Designing a Helical Minibinder for a Streptomyces DUF6415 Protein

The target, a DUF6415 family natural product biosynthesis protein from Streptomyces, poses a problem of mixed chemistry. The site is largely helical, and its leucines and aromatic rings lie among histidines, arginines and acidic residues. A binder must cover the nonpolar surface without leaving the nearby polar groups unsatisfied. All structures and binding outcomes described here are computed, not measured.

Target sequence, possibly one domain of the protein: MNTPDTPAADRPPLDPMMTGTSCPLDLVSIRATVRRALVERPSPPAAAEVEEITKALRGHLEVMIHRAQEQAGHLSRETLAWEHWQHLIDQTRACLSQPRERALQGTRLYMQELGRCARFLADCLDE

Starting binder: DLERLLDVLERRADRLPPDLREEIQEALRQIREELARLDPADRRARRRIMKMVKEVTRMIFRA

Predicted complex (target, then binder):
Amino acid sequence: MNTPDTPAADRPPLDPMMTGTSCPLDLVSIRATVRRALVERPSPPAAAEVEEITKALRGHLEVMIHRAQEQAGHLSRETLAWEHWQHLIDQTRACLSQPRERALQGTRLYMQELGRCARFLADCLDE
Amino acid sequence: DLERLLDVLERRADRLPPDLREEIQEALRQIREELARLDPADRRARRRIMKMVKEVTRMIFRA
Repeated sequence: MNTPDTPAADRPPLDPMMTGTSCPLDLVSIRATVRRALVERPSPPAAAEVEEITKALRGHLEVMIHRAQEQAGHLSRETLAWEHWQHLIDQTRACLSQPRERALQGTRLYMQELGRCARFLADCLDE
Repeated sequence: DLERLLDVLERRADRLPPDLREEIQEALRQIREELARLDPADRRARRRIMKMVKEVTRMIFRA
């Protein structure tokens, strides 16, 4: 007999790799997702594919924000570099929290905006 | 530290259309010049530099 659904009270472990200040980024995966989002296509991608890529990009951006915060944490708050990292983090959060309109969320334009944001943040973190 | 981030901005700008690229490259030259002569105690100059950096970053972020 099949067991009924169990309420999902648990979340996955927050970050089992994060026992200190070092958390490697999967830049290969991130850049692959960015390429999927920004590649020119002969015809528009299906809505389900746009939604899948958008979800992946949002996840990548969340991870990259944490990495950027770690990078900034090693800098004095009195430096221009620290201020620039804070600006990058703020811009990225704005991108994540700006669905524009409900009609734009899950659209190709939003996916592409997230792709450009992820590309730029990955470039900063790769250096 | 900031110079590494400026290098990222410049490399990304090199991939932009010529008119936007030239505008950003000129802004980056001005930022580097002001950084080279920056008195760390000069708060007004620091704010001006950071405003210019934020503007360039925003232009590239949207491109």

The 63-residue binder meets the site mainly through its first and third helices. Below, residues numbered up to 63 are the binder's, and all higher numbers are the target's. Each step alters the incumbent, the best design so far, and is judged against it.

Step 1. The changes are leucine 35 to phenylalanine, arginine 46 to alanine and arginine 58 to glutamate. Leu35, in helix 2, grazes the target's Leu80. In helix 3, Arg46 lies against Leu80 and hydrogen-bonds to the Glu78 backbone, while Arg58 brushes Gln91. The changes likely make a looser binder. Phe35 now rests on Leu80 and Glu58 on His87, but alanine cannot bond to the target's loop, a loss that may outweigh these gains.

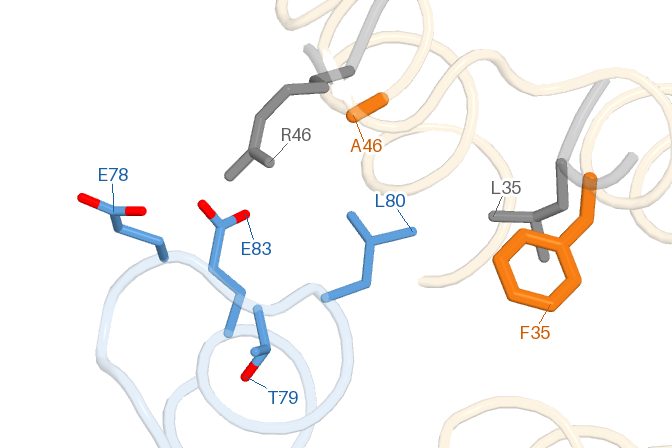
Arginine 46 to alanine and leucine 35 to phenylalanine near Glu78 and Leu80, with old side chains gray, new ones orange and target residues blue. Dashes in these pictures mark polar contacts in a single prediction; a bond that most other predictions lack is treated as absent in the text.

Step 2. Next come leucine 5 to tyrosine, arginine 11 to glutamine and phenylalanine 61 to leucine. In helix 1, Leu5 contacts the target's His84, Trp85 and Cys124, and Arg11 pairs with Glu127. In helix 3, Phe61 spans Gln91, Cys95, Cys117 and Phe120. Predicted binding is much weaker. Tyr5 trades Trp85 for Phe120, Gln11 has no lasting partner, and Leu61 misses both cysteines. Poorer nonpolar fit and the lost salt bridge could each contribute.

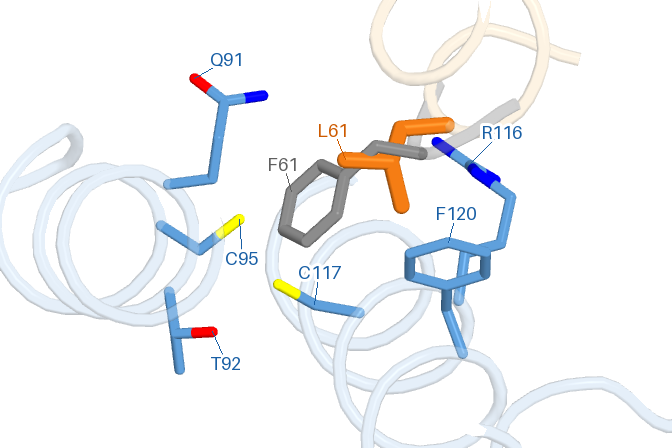
Phenylalanine 61 to leucine beside Gln91, Cys95, Cys117 and Phe120.

Step 3. This step combines arginine 12 to tryptophan, valine 53 to alanine and arginine 58 to lysine. Arg12, in helix 1, pairs with the target's Asp123 but lies against the like-charged Arg119. Val53, in helix 3, touches His84, and Arg58 grazes Gln91. The computed verdict is detrimental. Trp12 covers Arg116, Arg119 and Phe120, and Lys58 stays peripheral. However, Ala53 scarcely reaches His84 and the salt bridges to Asp123 and Glu127 disappear, which may explain the decline.

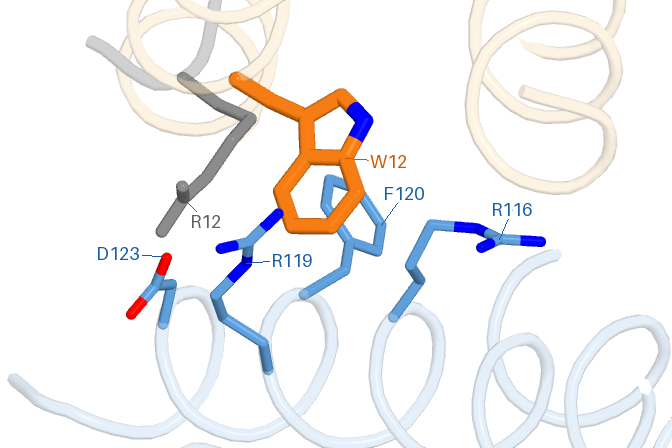
Arginine 12 to tryptophan beside Arg116, Arg119, Phe120 and Asp123.

Step 4. Helix 1 receives leucine 2 to alanine, leucine 5 to tyrosine and arginine 12 to glutamate. Leu2 covers the target's Leu80, Ala81 and His84; Leu5 meets His84, Trp85 and Cys124; Arg12 pairs with Asp123. The result is likely a far looser binder. Ala2 hardly reaches its patch, and Tyr5 again misses Trp85. Glu12 pairs with Arg119 but approaches Asp123, apparently exchanging one repulsion for another.

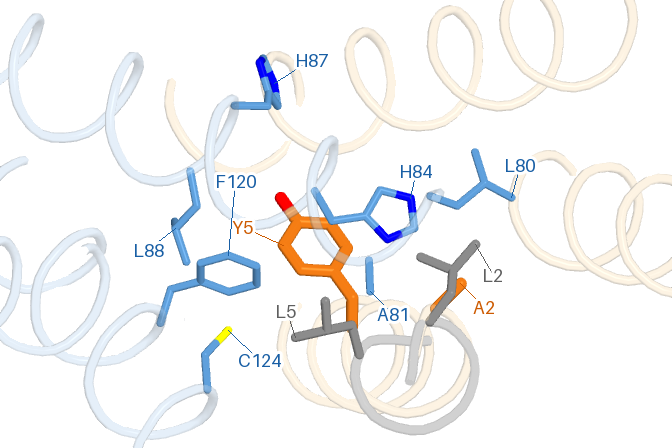
Leucine 5 to tyrosine and leucine 2 to alanine near Leu80, Ala81, His84 and Phe120.

Step 5. The changes are arginine 11 to tyrosine, lysine 54 to alanine and alanine 63 to arginine. Arg11 pairs with the target's Glu127, Lys54 in helix 3 leans on His87, and the terminal Ala63 skims Arg116 and Arg119. Binding is expected to be weaker. All three new side chains make only glancing contact, and the binder's Thr57 loses its hydrogen bond to His84. Established interactions seem to go with little in return.

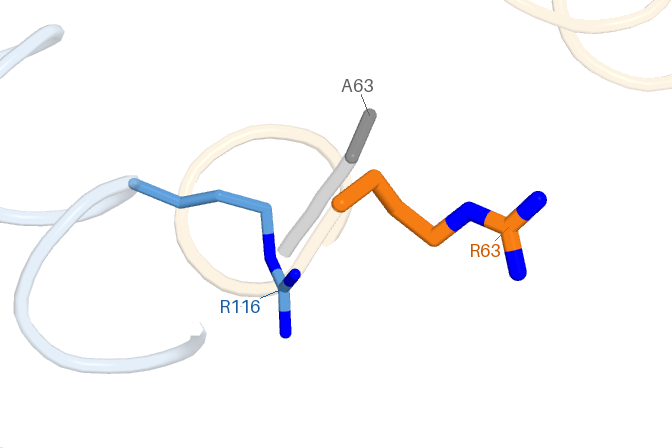
Alanine 63 to arginine near Arg116.

Step 6. Arginine 12 to phenylalanine accompanies arginine 46 to lysine and arginine 62 to lysine. Arg12 lies by the target's Arg119 and Asp123, Arg46 bonds to the Glu78 backbone, and Arg62, ending helix 3, brushes Arg116. The predicted effect is detrimental. Phe12 contacts Arg119, Phe120 and Asp123, the binder's Arg15 takes over the Asp123 salt bridge, and Lys62 remains marginal. Lys46 keeps Leu80 but loses the backbone bond, suggesting that charge alone cannot replace arginine's branched hydrogen-bonding group.

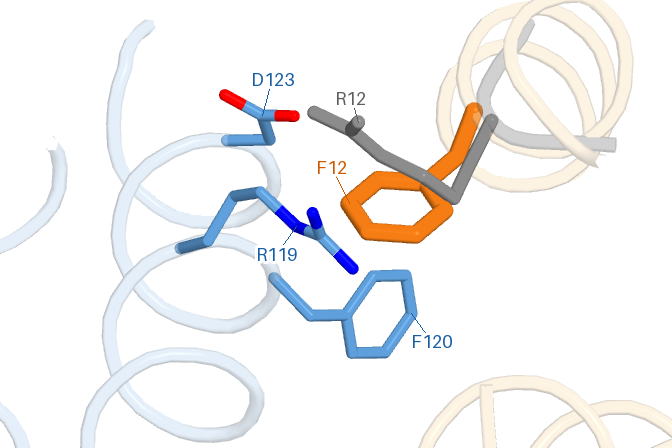
Arginine 12 to phenylalanine beside Arg119, Phe120 and Asp123.

Step 7. Here the changes are arginine 12 to tyrosine, valine 53 to alanine and arginine 62 to lysine. The old residues respectively pair with the target's Asp123, rest on His84 and graze Arg116. The binder is likely much looser. Tyr12 bonds to Arg119 and touches Phe120, but Ala53 and Lys62 have no steady partners. The binder's Leu2, Leu5 and Val8 also shed contacts, suggesting that helix 1 sits less well.

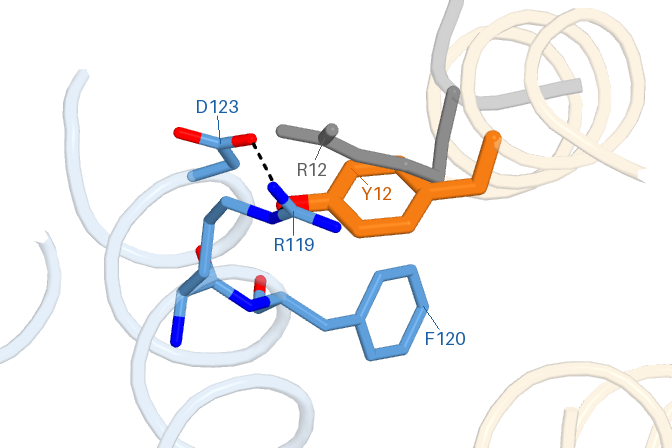
Arginine 12 to tyrosine beside Arg119, Phe120 and Asp123.

Step 8. This step makes aspartate 1 to glutamate, leucine 2 to alanine and lysine 54 to tyrosine. The terminal Asp1 touches the target's Leu75, Leu2 covers Leu80, Ala81 and His84, and Lys54 meets His87. Predicted binding is far weaker. No reliable arrangement of the complex emerges, so contacts cannot explain the result, although Ala2 also accompanies the large decline in step 4.

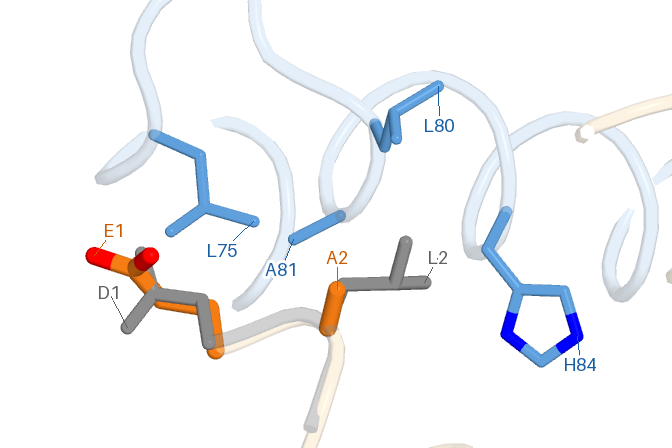
Leucine 2 to alanine and aspartate 1 to glutamate, shown with Leu75, Leu80, Ala81 and His84.

Step 9. Helix 3 receives arginine 58 to valine, phenylalanine 61 to alanine and arginine 62 to tyrosine. The arginines graze the target's Gln91 and Arg116, respectively, while Phe61 spans Gln91, Cys95, Cys117 and Phe120. The computed verdict is roughly inconsequential, and the incumbent stays. Val58 is peripheral and Ala61 retains only Phe120. Tyr62 lies against Gln91 and Arg100 and forms a backbone hydrogen bond with Arg116, perhaps compensating for the missing ring.

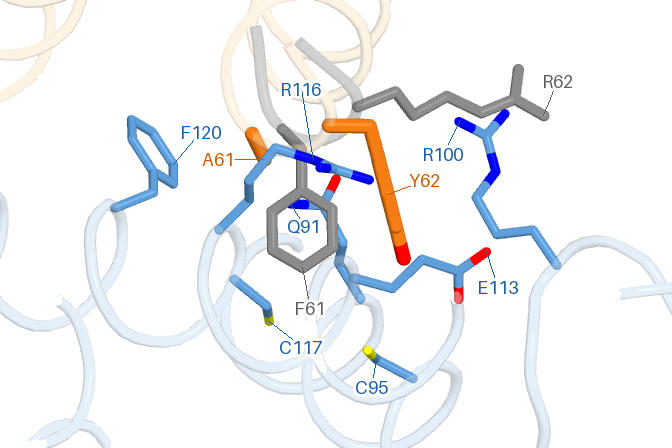
Phenylalanine 61 to alanine and arginine 62 to tyrosine near Gln91, Arg100, Arg116 and Phe120.

Step 10. The changes are leucine 9 to methionine, arginine 12 to phenylalanine and threonine 57 to serine. Leu9, in helix 1, touches the target's Phe120, and Arg12 sits by Arg119 and Asp123. Thr57, in helix 3, bonds to His84 and contacts His87 and Phe120. Together the changes likely make a tighter binder, and all three are carried forward. Met9 reaches both His84 and Phe120, Phe12 covers Arg119 and Phe120, and Ser57 makes only light contact. Arg15 pairs with Asp123, as in step 6, but here Arg46 is intact. Broader packing with less repulsion is a plausible cause, though no single change is isolated.

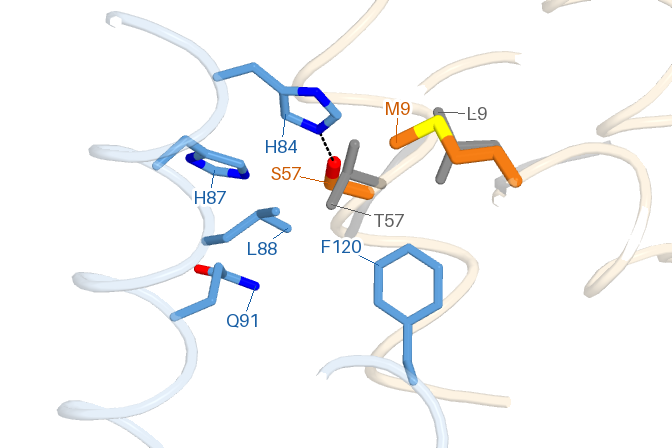
Threonine 57 to serine and leucine 9 to methionine near His84, His87, Leu88 and Phe120.

Step 11. The new incumbent receives valine 8 to histidine, phenylalanine 12 to tryptophan and arginine 62 to tyrosine. Val8, in helix 1, contacts the target's Asp123 and Cys124, Phe12 covers Arg119 and Phe120, and Arg62 skims Arg116. Binding is expected to be much weaker. The complex cannot be modelled with confidence, so crowding by two enlarged neighbors on helix 1 remains conjecture.

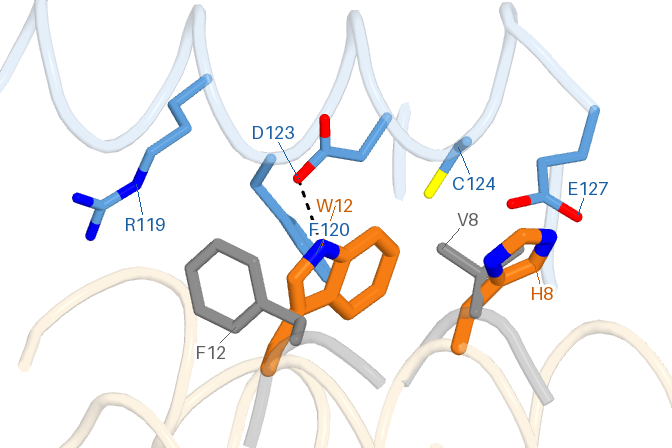
Valine 8 to histidine and phenylalanine 12 to tryptophan, shown with Arg119, Phe120, Asp123 and Cys124.

Step 12. Next come arginine 4 to methionine, phenylalanine 12 to methionine and alanine 63 to glycine. Arg4, in helix 1, bonds to the target's Cys124 backbone and touches Glu127; Phe12 covers Arg119 and Phe120; Ala63 grazes Arg116 and Arg119. The predicted effect is strongly detrimental. Met4 loses the hydrogen bond, Gly63 only brushes Arg116, and Arg15 approaches the like-charged Arg119. Met12 keeps the ring's partners and adds Asp123, so the contacts only partly explain so large a decline.

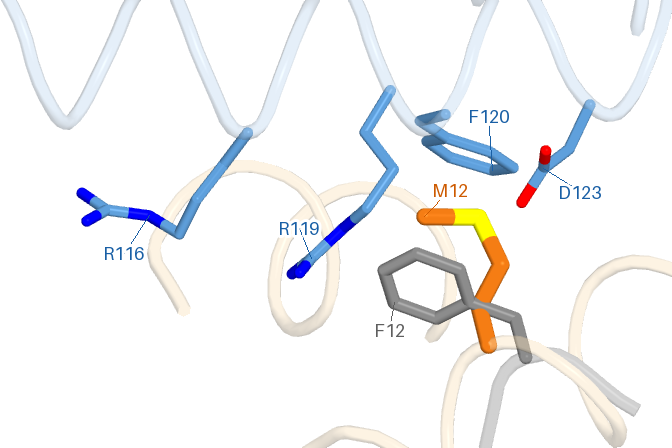
Phenylalanine 12 to methionine beside Arg119, Phe120 and Asp123.

Step 13. This step combines leucine 2 to methionine, arginine 15 to glutamate and arginine 46 to lysine. Leu2 covers the target's Leu80, Ala81 and His84, Arg15 in helix 1 pairs with Asp123, and Arg46 bonds to the Glu78 backbone. A looser binder is likely. Glu15 finds a new partner in Arg119, but Met2 misses Ala81 and Lys46 again lacks the backbone bond, probably weakening the hold around Leu80.

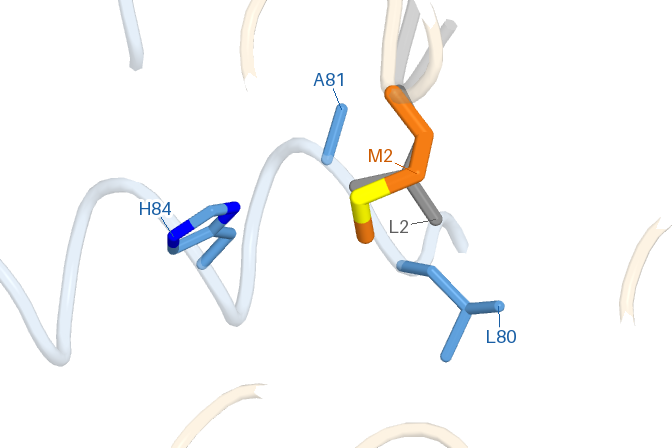
Leucine 2 to methionine beside Leu80, Ala81 and His84.

Step 14. The changes are leucine 2 to isoleucine, isoleucine 60 to leucine and arginine 62 to alanine. Leu2 covers the target's Leu80, Ala81 and His84, Ile60 in helix 3 touches Phe120, and Arg62 skims Arg116. Predicted binding is stronger, and all three changes join the incumbent. Ile2 and Leu60 keep their predecessors' partners, while the backbones of Ala62 and Ala63 now bond to Arg116 and Arg119, respectively. Removing a positive charge may let the binder's end settle against these arginines, although either isomer swap could contribute.

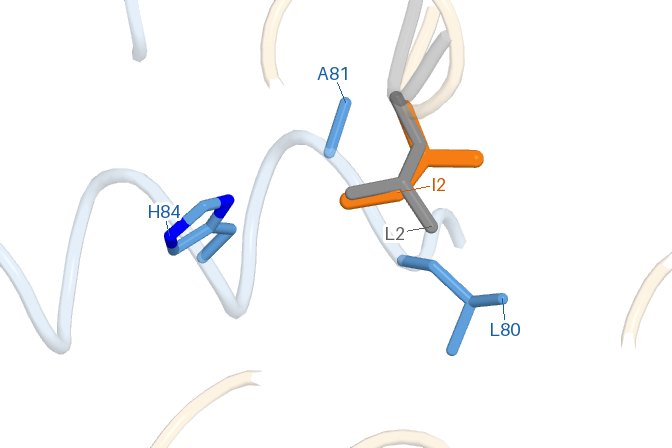
Leucine 2 to isoleucine beside Leu80, Ala81 and His84.

Step 15. Phenylalanine 12 to methionine accompanies valine 53 to glutamine and lysine 54 to serine. Phe12 now covers the target's Arg119, Phe120 and Asp123, Val53 touches His84, and Lys54 pairs with Glu83 while contacting His87. The computed verdict is strongly detrimental. Gln53 bonds to His84 and Ser54 to His87, but Met12 retains only Phe120, and the salt bridges to Glu83 and Asp123 vanish. The new hydrogen bonds seem poor compensation.

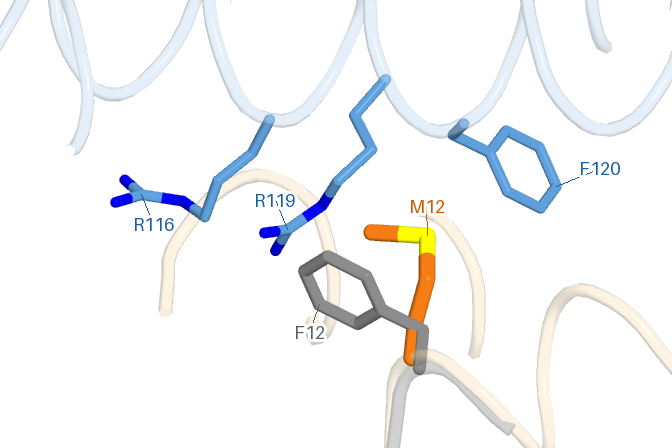
Phenylalanine 12 to methionine near Arg116, Arg119 and Phe120, with the old binder laid onto the new pose.

Step 16. Here the changes are leucine 5 to serine, valine 53 to tyrosine and alanine 63 to methionine. Leu5 contacts the target's His84 and Trp85, Val53 touches His84, and the Ala63 backbone bonds to Arg119. The binder is likely looser. Ser5 bonds to His84 and Tyr53 extends to His87, but the Trp85 contact, the terminal hydrogen bond and the Arg15 salt bridge are lost, suggesting a poorer fit across the site.

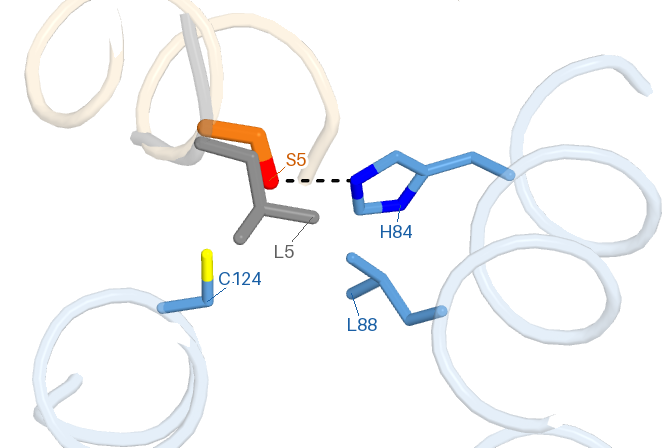
Leucine 5 to serine near His84, Leu88 and Cys124, with the old binder laid onto the new pose.

Step 17. This step makes leucine 5 to glutamine, arginine 46 to tyrosine and phenylalanine 61 to leucine. Leu5 meets the target's His84 and Trp85. Arg46 bonds to the Glu78 and Thr79 backbones and pairs with Glu83, and Phe61 spans Leu88, Gln91, Cys117 and Phe120. Binding is expected to be far weaker. The binder docks differently, with Gln5 at Gln91, Tyr46 at Arg116 and Leu61 at His84, Trp85 and Leu88. Altering three anchors together probably removes what fixes its orientation.

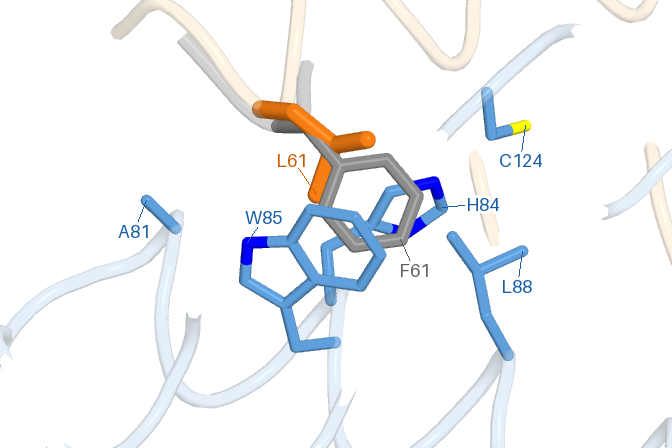
Phenylalanine 61 to leucine near His84, Trp85 and Leu88, with the old binder laid onto the new pose.

Step 18. The changes are arginine 15 to leucine, leucine 38 to methionine and arginine 58 to glutamine. Arg15 pairs with the target's Asp123, Leu38 in a loop brushes Leu80, and Arg58 grazes His87 and Gln91. The predicted effect is detrimental. Gln58 rests on His87 and Met38 stays marginal, while Leu15 finds no steady partner. The lost salt bridge is the likeliest cause.

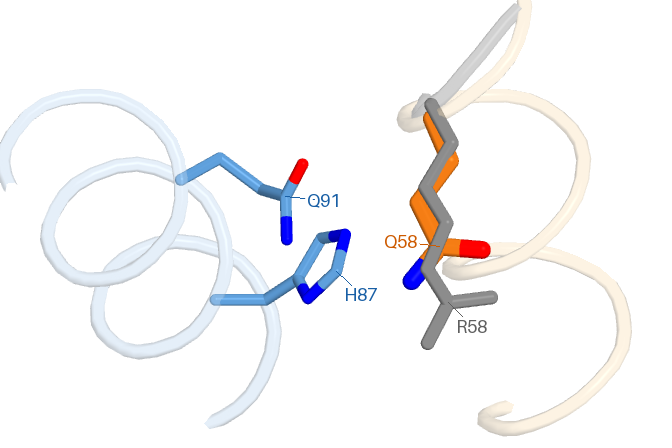
Arginine 58 to glutamine beside His87 and Gln91.

Step 19. Helix 3 receives arginine 46 to isoleucine, lysine 54 to histidine and serine 57 to asparagine. Arg46 holds the target's Glu78 and Thr79 backbones, both it and Lys54 pair with Glu83, and Ser57 lightly touches His84, His87, Leu88 and Phe120. The result is likely a much looser binder. His54 stays on His87 and Asn57 bonds to His84, but Ile46 merely grazes Leu80. Losing the loop bonds and both bridges to Glu83 probably dominates.

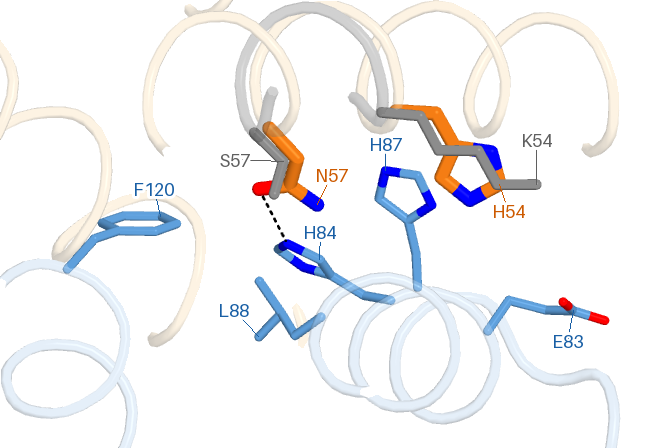
Serine 57 to asparagine and lysine 54 to histidine near Glu83, His84 and His87.

The best design is that of step 14, which carries Ile2, Met9, Phe12, Ser57, Leu60 and Ala62. Its interface is modelled with confidence, and it is predicted to bind far better than the starting design.

Final binder: DIERLLDVMERFADRLPPDLREEIQEALRQIREELARLDPADRRARRRIMKMVKEVSRMLFAA

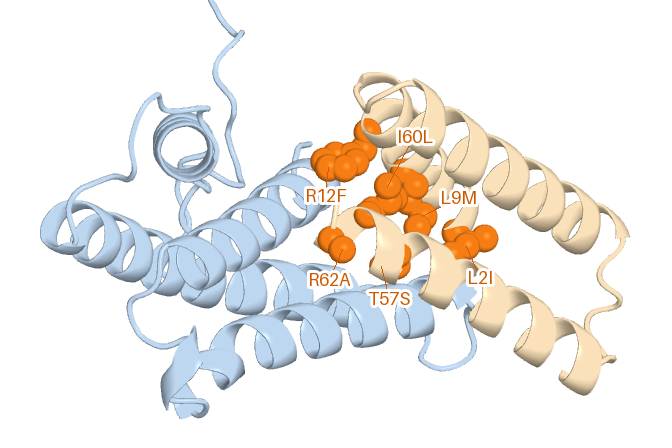
The final complex, with the target pale blue, the binder pale orange and side chains that differ from the start as orange spheres.

Because the changes come in groups, individual preferences remain inferences. The predictions favor a nonpolar core: isoleucine or leucine at binder position 2 against the target's Leu80 and Ala81, Leu5 against His84 and Trp85, Val8 by Cys124, and Met50 and Val53 on His84. Met9, Phe12, Leu60 and Phe61 surround the target's Phe120, although the ring at 61 appears dispensable when tyrosine occupies 62.

Around this core, the predictions favor Arg46 for the target's loop backbone, Lys54 for Glu83 and Arg15 for Asp123, with a small residue at 57 and alanines at 62 and 63 whose backbones meet Arg116 and Arg119. They disfavor alanine at 2 or 53, polar or bulky replacements for Leu5, departures from Phe12 once it is in place, and any tested substitute for Arg46, even lysine. In these models, a new hydrogen bond to a target histidine does not make up for lost packing or salt bridges.